Fitting an antibody to a mixed polar and hydrophobic site on an MmcQ/YjbR protein

Nonpolar side chains gain from being buried, whereas charged ones pay for losing their water unless they find a partner. A binder must deal with both at once on this putative DNA-binding protein of the MmcQ/YjbR family, from Actinomycetes, where aromatic rings and prolines lie among lysines and acidic residues. The binder here is an antibody Fv. All structures and changes in binding are computed predictions, not measurements.

Target: MLSGEQLQQIARRTADSPPGVSNGRPFTQTLDVYKVTDKVFLIVTDDPDELVITVKAEPDHGSALRREHPTITRGRYPDKDHWVSVGAGSGIGEDLIEDLVEGSYQRVRDALPRKEQPDST

Starting design: VH: EVQLVQSGAEVKKPGSSVKVSCKASGGDTSILILSWVRQAPGQGLEWMGGIDDNLDGLNYAQKFQGRVTITADESTSTAYMELSSLRSEDTAVYYCARAASEKNAVLLESWGQGTLVTVSS VL: NFMLTQPHSVSESPGKTVTISCTRSSGSIRKDYVYWYQQRPGSAPTTVIYRNSNRPSGVPDRFSGSIDSSSNSASLTISGLKTEDEADYYCQSLDLITFRYVFGGGTKLTVL

Structure prediction before any mutation:
Amino acid sequence: MLSGEQLQQIARRTADSPPGVSNGRPFTQTLDVYKVTDKVFLIVTDDPDELVITVKAEPDHGSALRREHPTITRGRYPDKDHWVSVGAGSGIGEDLIEDLVEGSYQRVRDALPRKEQPDST
Amino acid sequence: EVQLVQSGAEVKKPGSSVKVSCKASGGDTSILILSWVRQAPGQGLEWMGGIDDNLDGLNYAQKFQGRVTITADESTSTAYMELSSLRSEDTAVYYCARAASEKNAVLLESWGQGTLVTVSS
Amino acid sequence: NFMLTQPHSVSESPGKTVTISCTRSSGSIRKDYVYWYQQRPGSAPTTVIYRNSNRPSGVPDRFSGSIDSSSNSASLTISGLKTEDEADYYCQSLDLITFRYVFGGGTKLTVL
């Protein structure tokens, strides 16, 4: 079972792989916010008392994830239907974290105007 | 230097709606991150809700959920707040306030002059 | 979900120092930045402190902000008080659980 630190490390390296990514802390010192172009697709909550990641997901997919995984909850963002928060737990493996981060990146990228989308080389 | 200019004072009857506008002019006129804050006579500041375009987010204070609608028109650099089902306790000055930057997204740096909305029979 | 509690009023003489407290009801004061706004009668608020202790350009260095973990509070300190400092002062943070702004109740500063 991955620790909270380990799942976050996997999320960060996955988020850094595709083009057009930047990160910063625009809201508070405990939220590391990853953007593609100027749109958020991943937040790493690096508060030692609450080690989670938050990603964008389709509402139906998010609902299925929450039913299957006790440590996946609605995201903290205003649009709670499109965001999930993921903490360490049984069944939260490396492949799931990679898939969630990649999916979030793709969903947010694909919603950008085509001229603003990074090249996928 | 940006200025936020709000629409003029309004007198409304209970049960009606009000829509206050907030136009950004001078300097950077984007309305990417903007909040509405009200102040009843002799009372403190009360956050009503806001837009954060980087999150594709609209968020409302729980007290106003279902009565407030916040929108923005980037082509005119104008944000709007509509409050429905008005009551006498909605009598207040309504402010719009824009965040300082994407890197300092919480600070409400620029404030409009305020719009007095009076709700009376 | 938390509240920020400020004293209702404070007063002090010109030239003296005043401290306005802002106590967070739950969770650590260190987790979320604290912002301070000044509001003179009839005017919109203006920023005097952002991100706990930073002054915007044009704010005198006699205004300072600090955080105290042991009392779970932020403080705005104004030294060398002037009569133009008479105003209402509000602290504010972002609630990271709800992503909603939280304002303190405000403090009326009287300079006698």
């Amino acid at each position: 079972m991955l620790s909270g630190e380990q799942l976050q490390q996997i999320a960060r390296r996955t988020a850094d792989s595709p083009p057009g990514v930047s990160n910063g802390r625009p809201f508070t010192q405990t939220l590391d916010v990853y953007k593609v172009t100027d749109k958020v697709f991943l937040i790493v909550t690096d508060d030692p008392d609450e080690l989670v990641i938050t990603v964008k997901a389709e509402p139906d997919h998010g609902s299925a994830l929450r039913r299957e995984h006790p440590t996946i909850t609605r995201g903290r963002y205003p649009d709670k239907d499109h965001w999930v928060s993921v903490g360490a737990g049984s069944g939260i493996g490396e492949d799931l974290i990679e898939d969630l981060v990649e999916g979030s990146y793709q969903r947010v990228r694909d919603a950008l105007p085509r001229k603003e989308q990074p090249d996928s080389t | 230097e940006v200025q936020l200019v709000q629409s003029g004072a309004e007198v409304k009857k209970p049960g009606s709606s009000v829509k206050v506008s907030c136009k950004a002019s001078g300097g950077d006129t984007s309305i990417l991150i903007l909040s509405w804050v009200r102040q009843a006579p002799g009372q403190g500041l009360e956050w009503m809700g806001g837009i954060d375009d980087n999150l594709d987010g609209l968020n409302y204070a729980q007290k106003f959920q279902g009565r407030v609608t916040i929108t923005a028109d980037e082509s005119t650099s104008t944000a709007y707040m509509e409050l429905s089902s008005l009551r006498s306790e909605d009598t207040a000055v309504y402010y719009c306030a824009r965040a300082a930057s994407e890197k300092n997204a919480v600070l409400l740096e620029s404030w409009g002059q305020g719009t007095l909305v009076t709700v009376s029979s | 979900n938390f509240m920020l509690t400020q004293p209702h009023s404070v007063s002090e003489s010109p030239g003296k120092t005043v401290t306005i407290s802002c106590t967070r009801s739950s969770g650590s004061i260190r987790k979320d930045y604290v912002y301070w706004y000044q509001q003179r009668p009839g005017s919109a608020p203006t920023t005097v402190i952002y991100r706990n202790s930073n002054r915007p350009s044009g704010v005198p260095d006699r205004f300072s902000g600090s955080i105290d973990s042991s009392s779970n509070s932020a403080s705005l300190t104004i030294s060398g008080l002037k009569t133009e400092d008479e105003a209402d002062y509000y602290c504010q943070s972002l609630d990271l659980i709800t992503f909603r702004y939280v304002f303190g109740g405000g403090t009326k500063l009287t300079v006698l």

Numbering is sequential along each chain. Antibody residues are marked heavy or light, and all others belong to the target. Each mutant is made from the running best and compared with it.

1. Heavy D52, in CDR-H2, only grazes the target's F27. What happens with heavy D52R? The modelled interface deteriorates, and the starting design remains the running best. The mutant has no reliable pose, so contacts cannot explain the result, though a long cation may be hard to accommodate here.

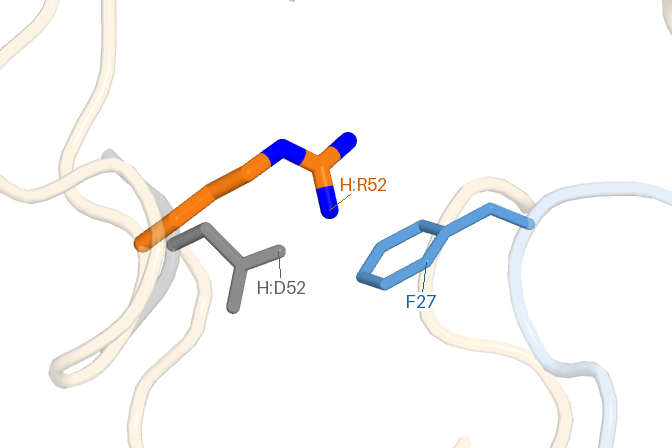
Heavy D52R beside F27, with the old side chain in gray, the new one in orange and the target in blue. Here and below, any dashes link polar atoms that lie close in one sampled model; the text follows the consensus of the predictions, so the two can differ.

2. What if the same aspartate, at the edge of F27, undergoes heavy D52F? This improves the modelled interface and is carried forward. The ring packs against P78, which heavy N59 releases, and heavy N54 gains packing with V40. A nonpolar ring probably suits the neighbourhood of F27 and P78 better than either charge.

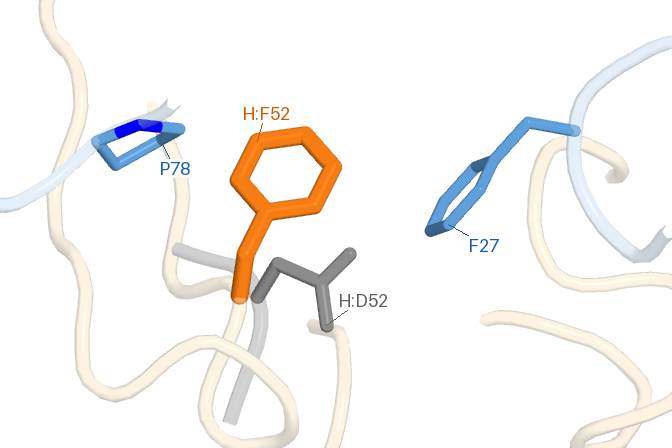
Heavy D52F with target F27 and P78.

3. Heavy N54, also in CDR-H2, rests on the strand residue V40 and shares a backbone-to-backbone hydrogen bond with it. How does heavy N54K fare? The modelled interface improves, giving a new running best. The lysine trades V40 for packing along D38 and K39 and a salt bridge to E116. Nearby, heavy D53 settles against K39 and V40, while heavy L55 leaves V40 and W83. The gain could come from the charge pair or from the shifted loop.

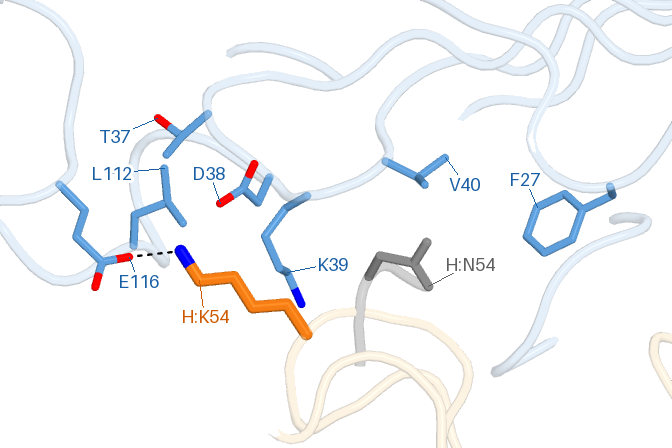
Heavy N54K with target residues including D38, K39, V40 and E116.

4. Heavy K54 now pairs with E116, and light K31, in CDR-L1, pairs with D47. In CDR-H3, heavy E102 lies near the like charge of D38, while heavy A105 touches P26 and F27 and hydrogen-bonds to the P26 backbone. What comes of combining heavy K54S, heavy E102D, heavy A105P and light K31N? The modelled interface deteriorates sharply, and the set is dropped. No dependable pose emerges. Proline lacks the amide hydrogen that the bond to P26 would need, which makes it a suspect, but its effect is not isolated.

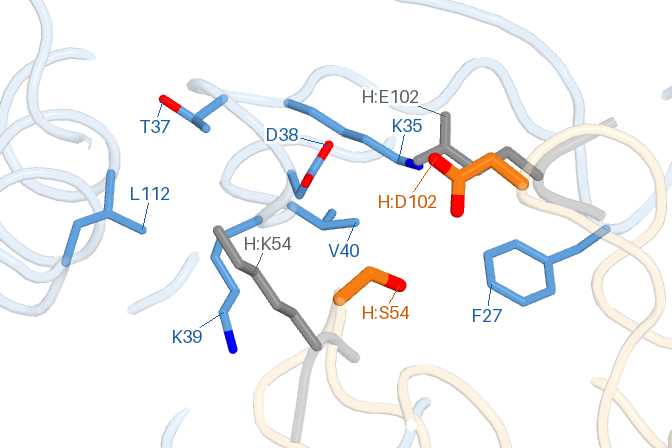
Heavy K54S and heavy E102D with target residues including K35, D38 and K39.

5. Heavy D56, in CDR-H2, forms a salt bridge with K39. What does heavy D56K do? It brings a large deterioration in the modelled interface, so aspartate stays. The antibody cannot be placed with confidence, but repulsion is a plausible cause, since the new lysine would lie near target K39 and K56.

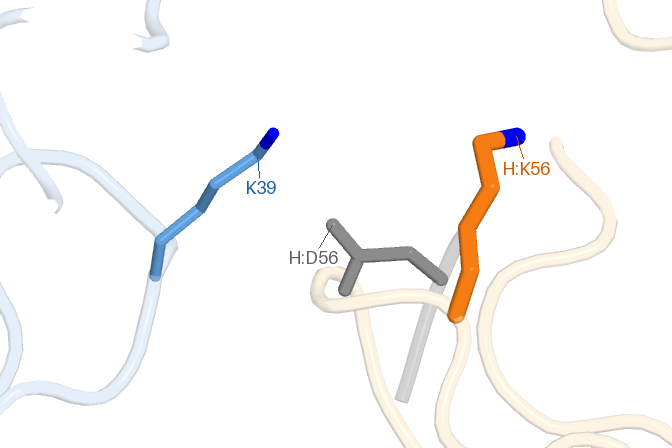
Heavy D56K with target K39.

6. Light L94, in CDR-L3, just brushes F27. What is the effect of a larger side chain, light L94F? The modelled interface deteriorates badly, and leucine is retained. The ring makes no better contact with F27, while heavy F52 loses its packing on P78 and light L96 its packing on F27. The extra bulk seems to unsettle its neighbours.

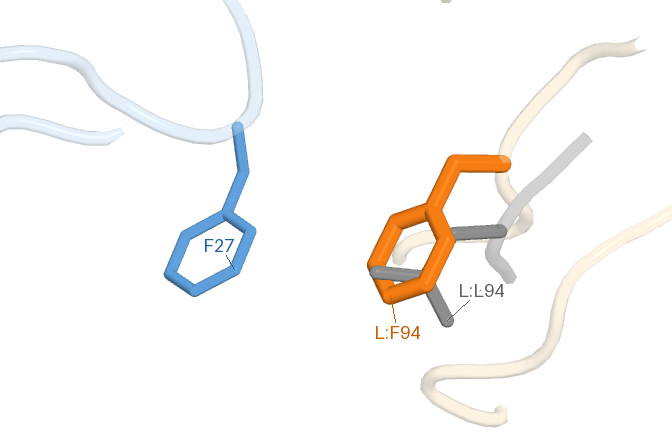
Light L94F with target F27.

7. Light D32, in CDR-L1, has no lasting contact with the target. Does light D32G matter? It does: the modelled interface improves, and glycine joins the running best. It only skims T28, and light L96 loses packing on F27, so the contacts offer little explanation. Removing an unpaired charge or freeing the backbone may help.

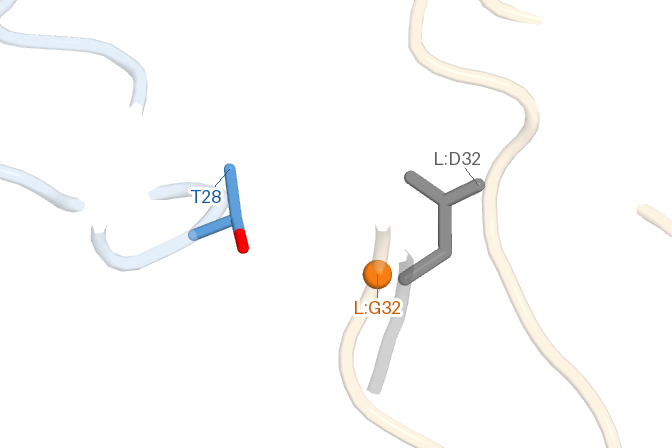
Light D32G with target T28.

8. Heavy N59, in CDR-H2, lies against P78 in the running best. Light Y33, in CDR-L1, covers F27, T28 and Q29 and hydrogen-bonds to Q29. How do heavy N59W and light Y33L fare together? The modelled interface deteriorates steeply, and neither is kept. With no trustworthy pose, the cause is uncertain: leucine cannot supply tyrosine's ring or hydroxyl, and tryptophan may crowd P78.

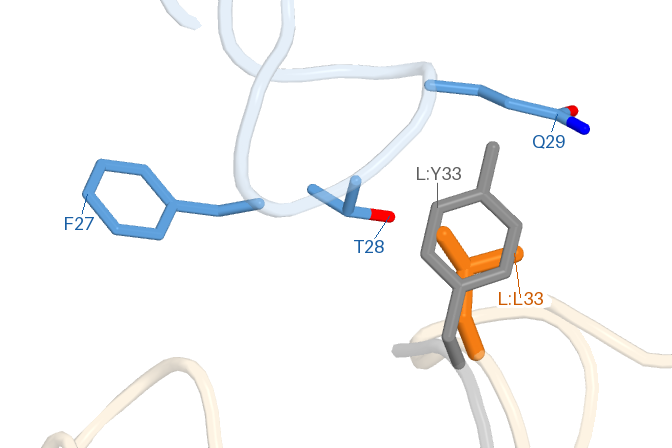
Light Y33L with target F27, T28 and Q29.

9. In CDR-H2, heavy K54 now contacts K39, and heavy L58 grazes P78 and D79. In CDR-L3, light L96 rests on T28 and L31, and the light I97 backbone hydrogen-bonds to K80. What follows from heavy K54N, heavy L58I, light L96D and light I97R? Together they improve the modelled interface, and all are carried forward. The restored heavy N54 regains its backbone bond to V40, and heavy L55 nestles against V40, P78 and W83. Light D96 keeps the T28 contact and hydrogen-bonds to T30, while heavy I58 and light R97 touch the target only faintly. Reseating CDR-H2 may contribute, but no single mutation can take the credit.

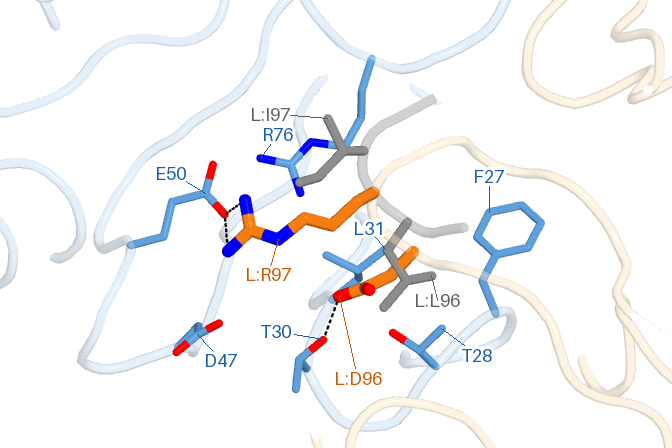
Light L96D and light I97R with target residues including T28, T30, L31 and R76.

10. Heavy L55 now sits among F27, V40, P78 and W83. What does heavy L55V change? The modelled interface deteriorates, leaving the running best as it was. Valine holds no steady contact with the target, probably because it is a carbon shorter and cannot reach into this hydrophobic cluster.

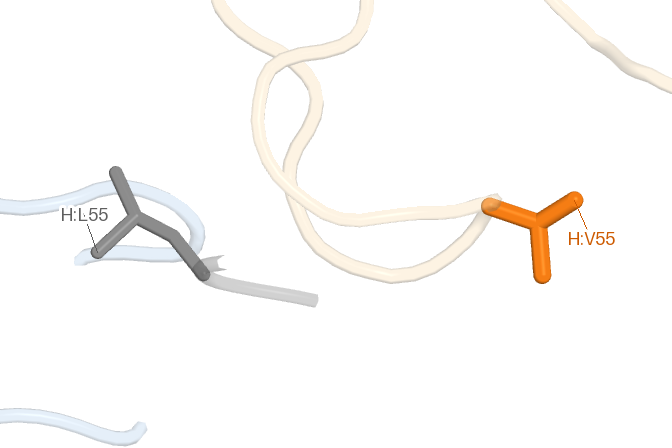
Heavy L55V, with the old binder laid onto the new pose and no target residue near enough to draw.

11. Heavy L34 in CDR-H1 and heavy E109 in CDR-H3 make no persistent target contact. Light K31 touches T30 and pairs with D47, and light L94 lies on F27. What results from heavy L34F, heavy E109D, light K31N and light L94F? The combination is set aside because the modelled interface deteriorates. Light N31 keeps T30 without the salt bridge, and light F94 meets F27 and T28. Across the site, heavy N54 loses V40, and heavy D53 exchanges its K39 salt bridge for other contacts. Light L94F is a likely contributor, given its earlier result alone.

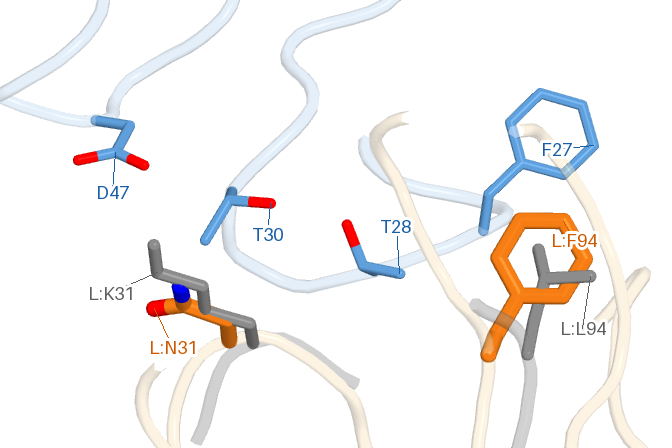
Light K31N and light L94F with target F27, T28, T30 and D47.

12. Light K31 thus still touches T30 and pairs with D47. What about light K31L alone? The modelled interface is essentially unchanged, and lysine stays. Leucine merely brushes T28, Q29 and T30, but light R97 takes up a salt bridge with D47, which may offset the lost one.

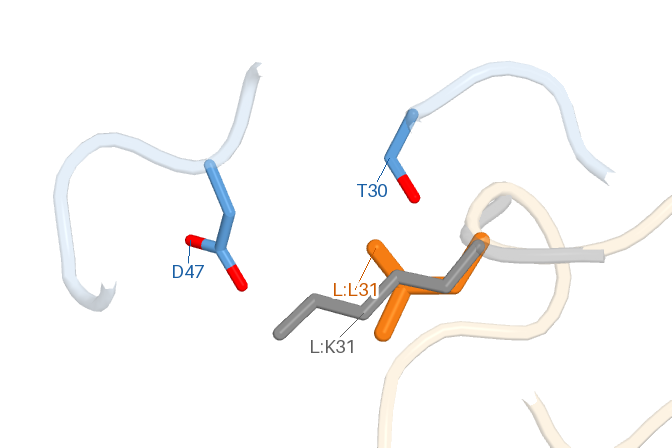
Light K31L with target T30 and D47.

13. Heavy L32, in CDR-H1, has no stable target contact, whereas heavy D56 forms salt bridges with target K39 and K56. How does heavy L32K with heavy D56G turn out? The modelled interface improves, and this mutant becomes the running best. Heavy K32 pairs with D38, despite lying near K39, and the glycine makes only glancing contacts. Backbone hydrogen bonds appear from heavy L55 to target K56, heavy A105 to P26 and light Y33 to Q29. The new charge pair or a more pliable loop may outweigh the lost bridges, but the mutations are not tested separately.

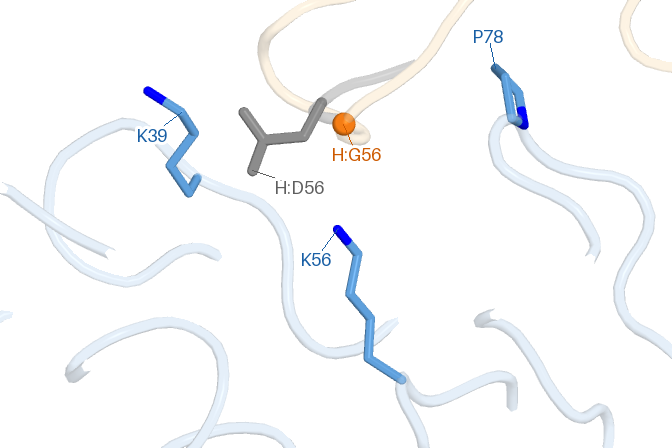
Heavy D56G with target K39, K56 and P78.

14. Light R30, in CDR-L1, hydrogen-bonds to Q29 through its backbone. Does light R30L make a difference? Yes, the modelled interface deteriorates, and arginine is kept. The Q29 bond survives, so the local contact does not explain why. The effect may be indirect, as heavy A105 loses its bond to P26 and light R97 approaches the like charge of R76.

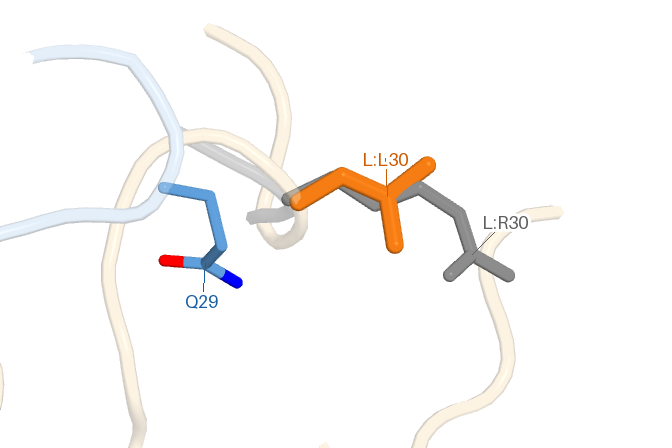
Light R30L with target Q29.

15. Light L94 now packs against F27 and T28. What happens with the similarly sized but polar light L94N? The modelled interface deteriorates severely, so leucine remains. Asparagine hydrogen-bonds to the F27 backbone but gives up the packing, and heavy L55 loses its hold on target K56 and W83. Together with the phenylalanine result, this suggests that the position needs both nonpolar character and moderate size.

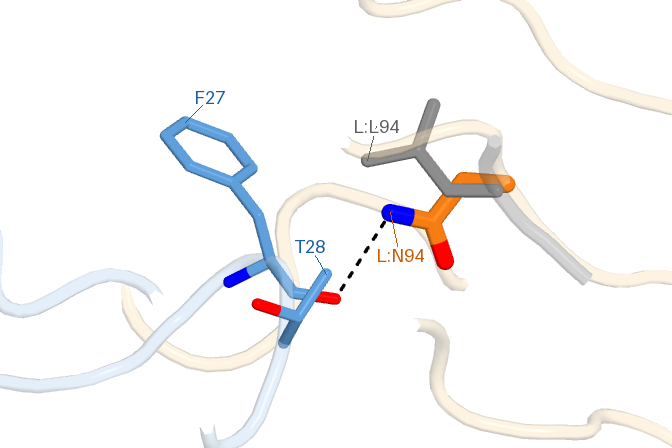
Light L94N with target F27 and T28.

16. Heavy L55 contacts F27, V40, P78 and W83, with a backbone bond to target K56, while heavy K103 in CDR-H3 scarcely reaches P26. What do heavy L55Y and heavy K103W produce? A large deterioration of the modelled interface follows, and both are discarded. Tryptophan spreads over S22, N23, G24, P26 and K35. Tyrosine meets F27, V33 and V40 but loses P78, W83 and the backbone bond, and heavy F52 also leaves P78. Disrupted packing around P78 probably outweighs the added surface, although either mutation could be responsible.

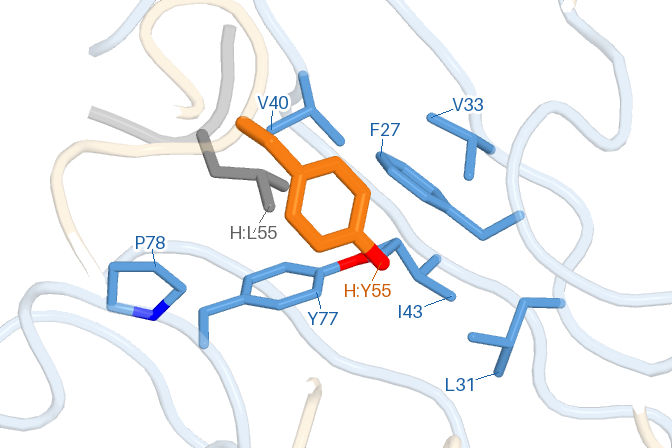
Heavy L55Y with target residues including F27, V33, V40 and P78.

The best design overall is mutant 13, whose interface is confidently predicted and ranks far above that of the start. It carries heavy L32K, heavy D52F, heavy D56G, heavy L58I, light D32G, light L96D and light I97R.

Final design: VH: EVQLVQSGAEVKKPGSSVKVSCKASGGDTSIKILSWVRQAPGQGLEWMGGIFDNLGGINYAQKFQGRVTITADESTSTAYMELSSLRSEDTAVYYCARAASEKNAVLLESWGQGTLVTVSS VL: NFMLTQPHSVSESPGKTVTISCTRSSGSIRKGYVYWYQQRPGSAPTTVIYRNSNRPSGVPDRFSGSIDSSSNSASLTISGLKTEDEADYYCQSLDDRTFRYVFGGGTKLTVL

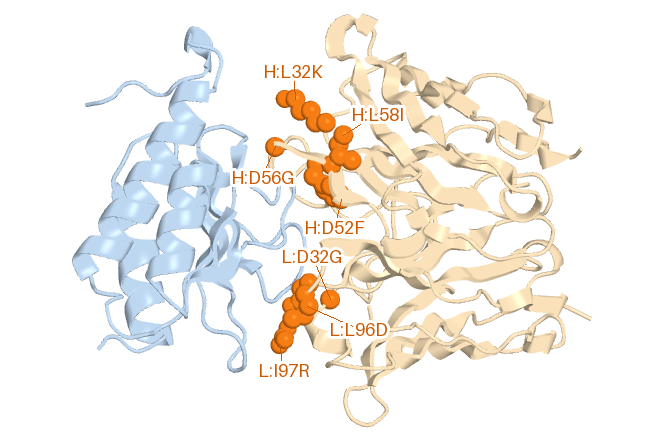
The whole final complex, with the target in pale blue, the binder in pale orange and side chains that differ from the start as orange spheres.

The predictions favor a closely fitted nonpolar centre over target F27 and P78. Phenylalanine suits heavy 52, against P78. Leucine suits heavy 55, where it reaches F27, V40, P78 and W83, and also light 94, beside F27 and T28. Heavy A105, heavy V106, light Y33 and light F99 complete the cover of F27, and backbone hydrogen bonds fasten the loops to P26, Q29, V40 and target K56.

Around this centre, the favored design pairs heavy K32 with D38, heavy D53 with K39, heavy E102 with K35, and light K31 and light R97 with D47. Some salt bridges appear replaceable, and glycine is preferred to aspartate at light 32. The predictions argue against charge at heavy 52, lysine at heavy 56, leucine at light 30, a bulky or polar residue at light 94, and a shorter side chain at heavy 55, with less certain evidence against a larger one there.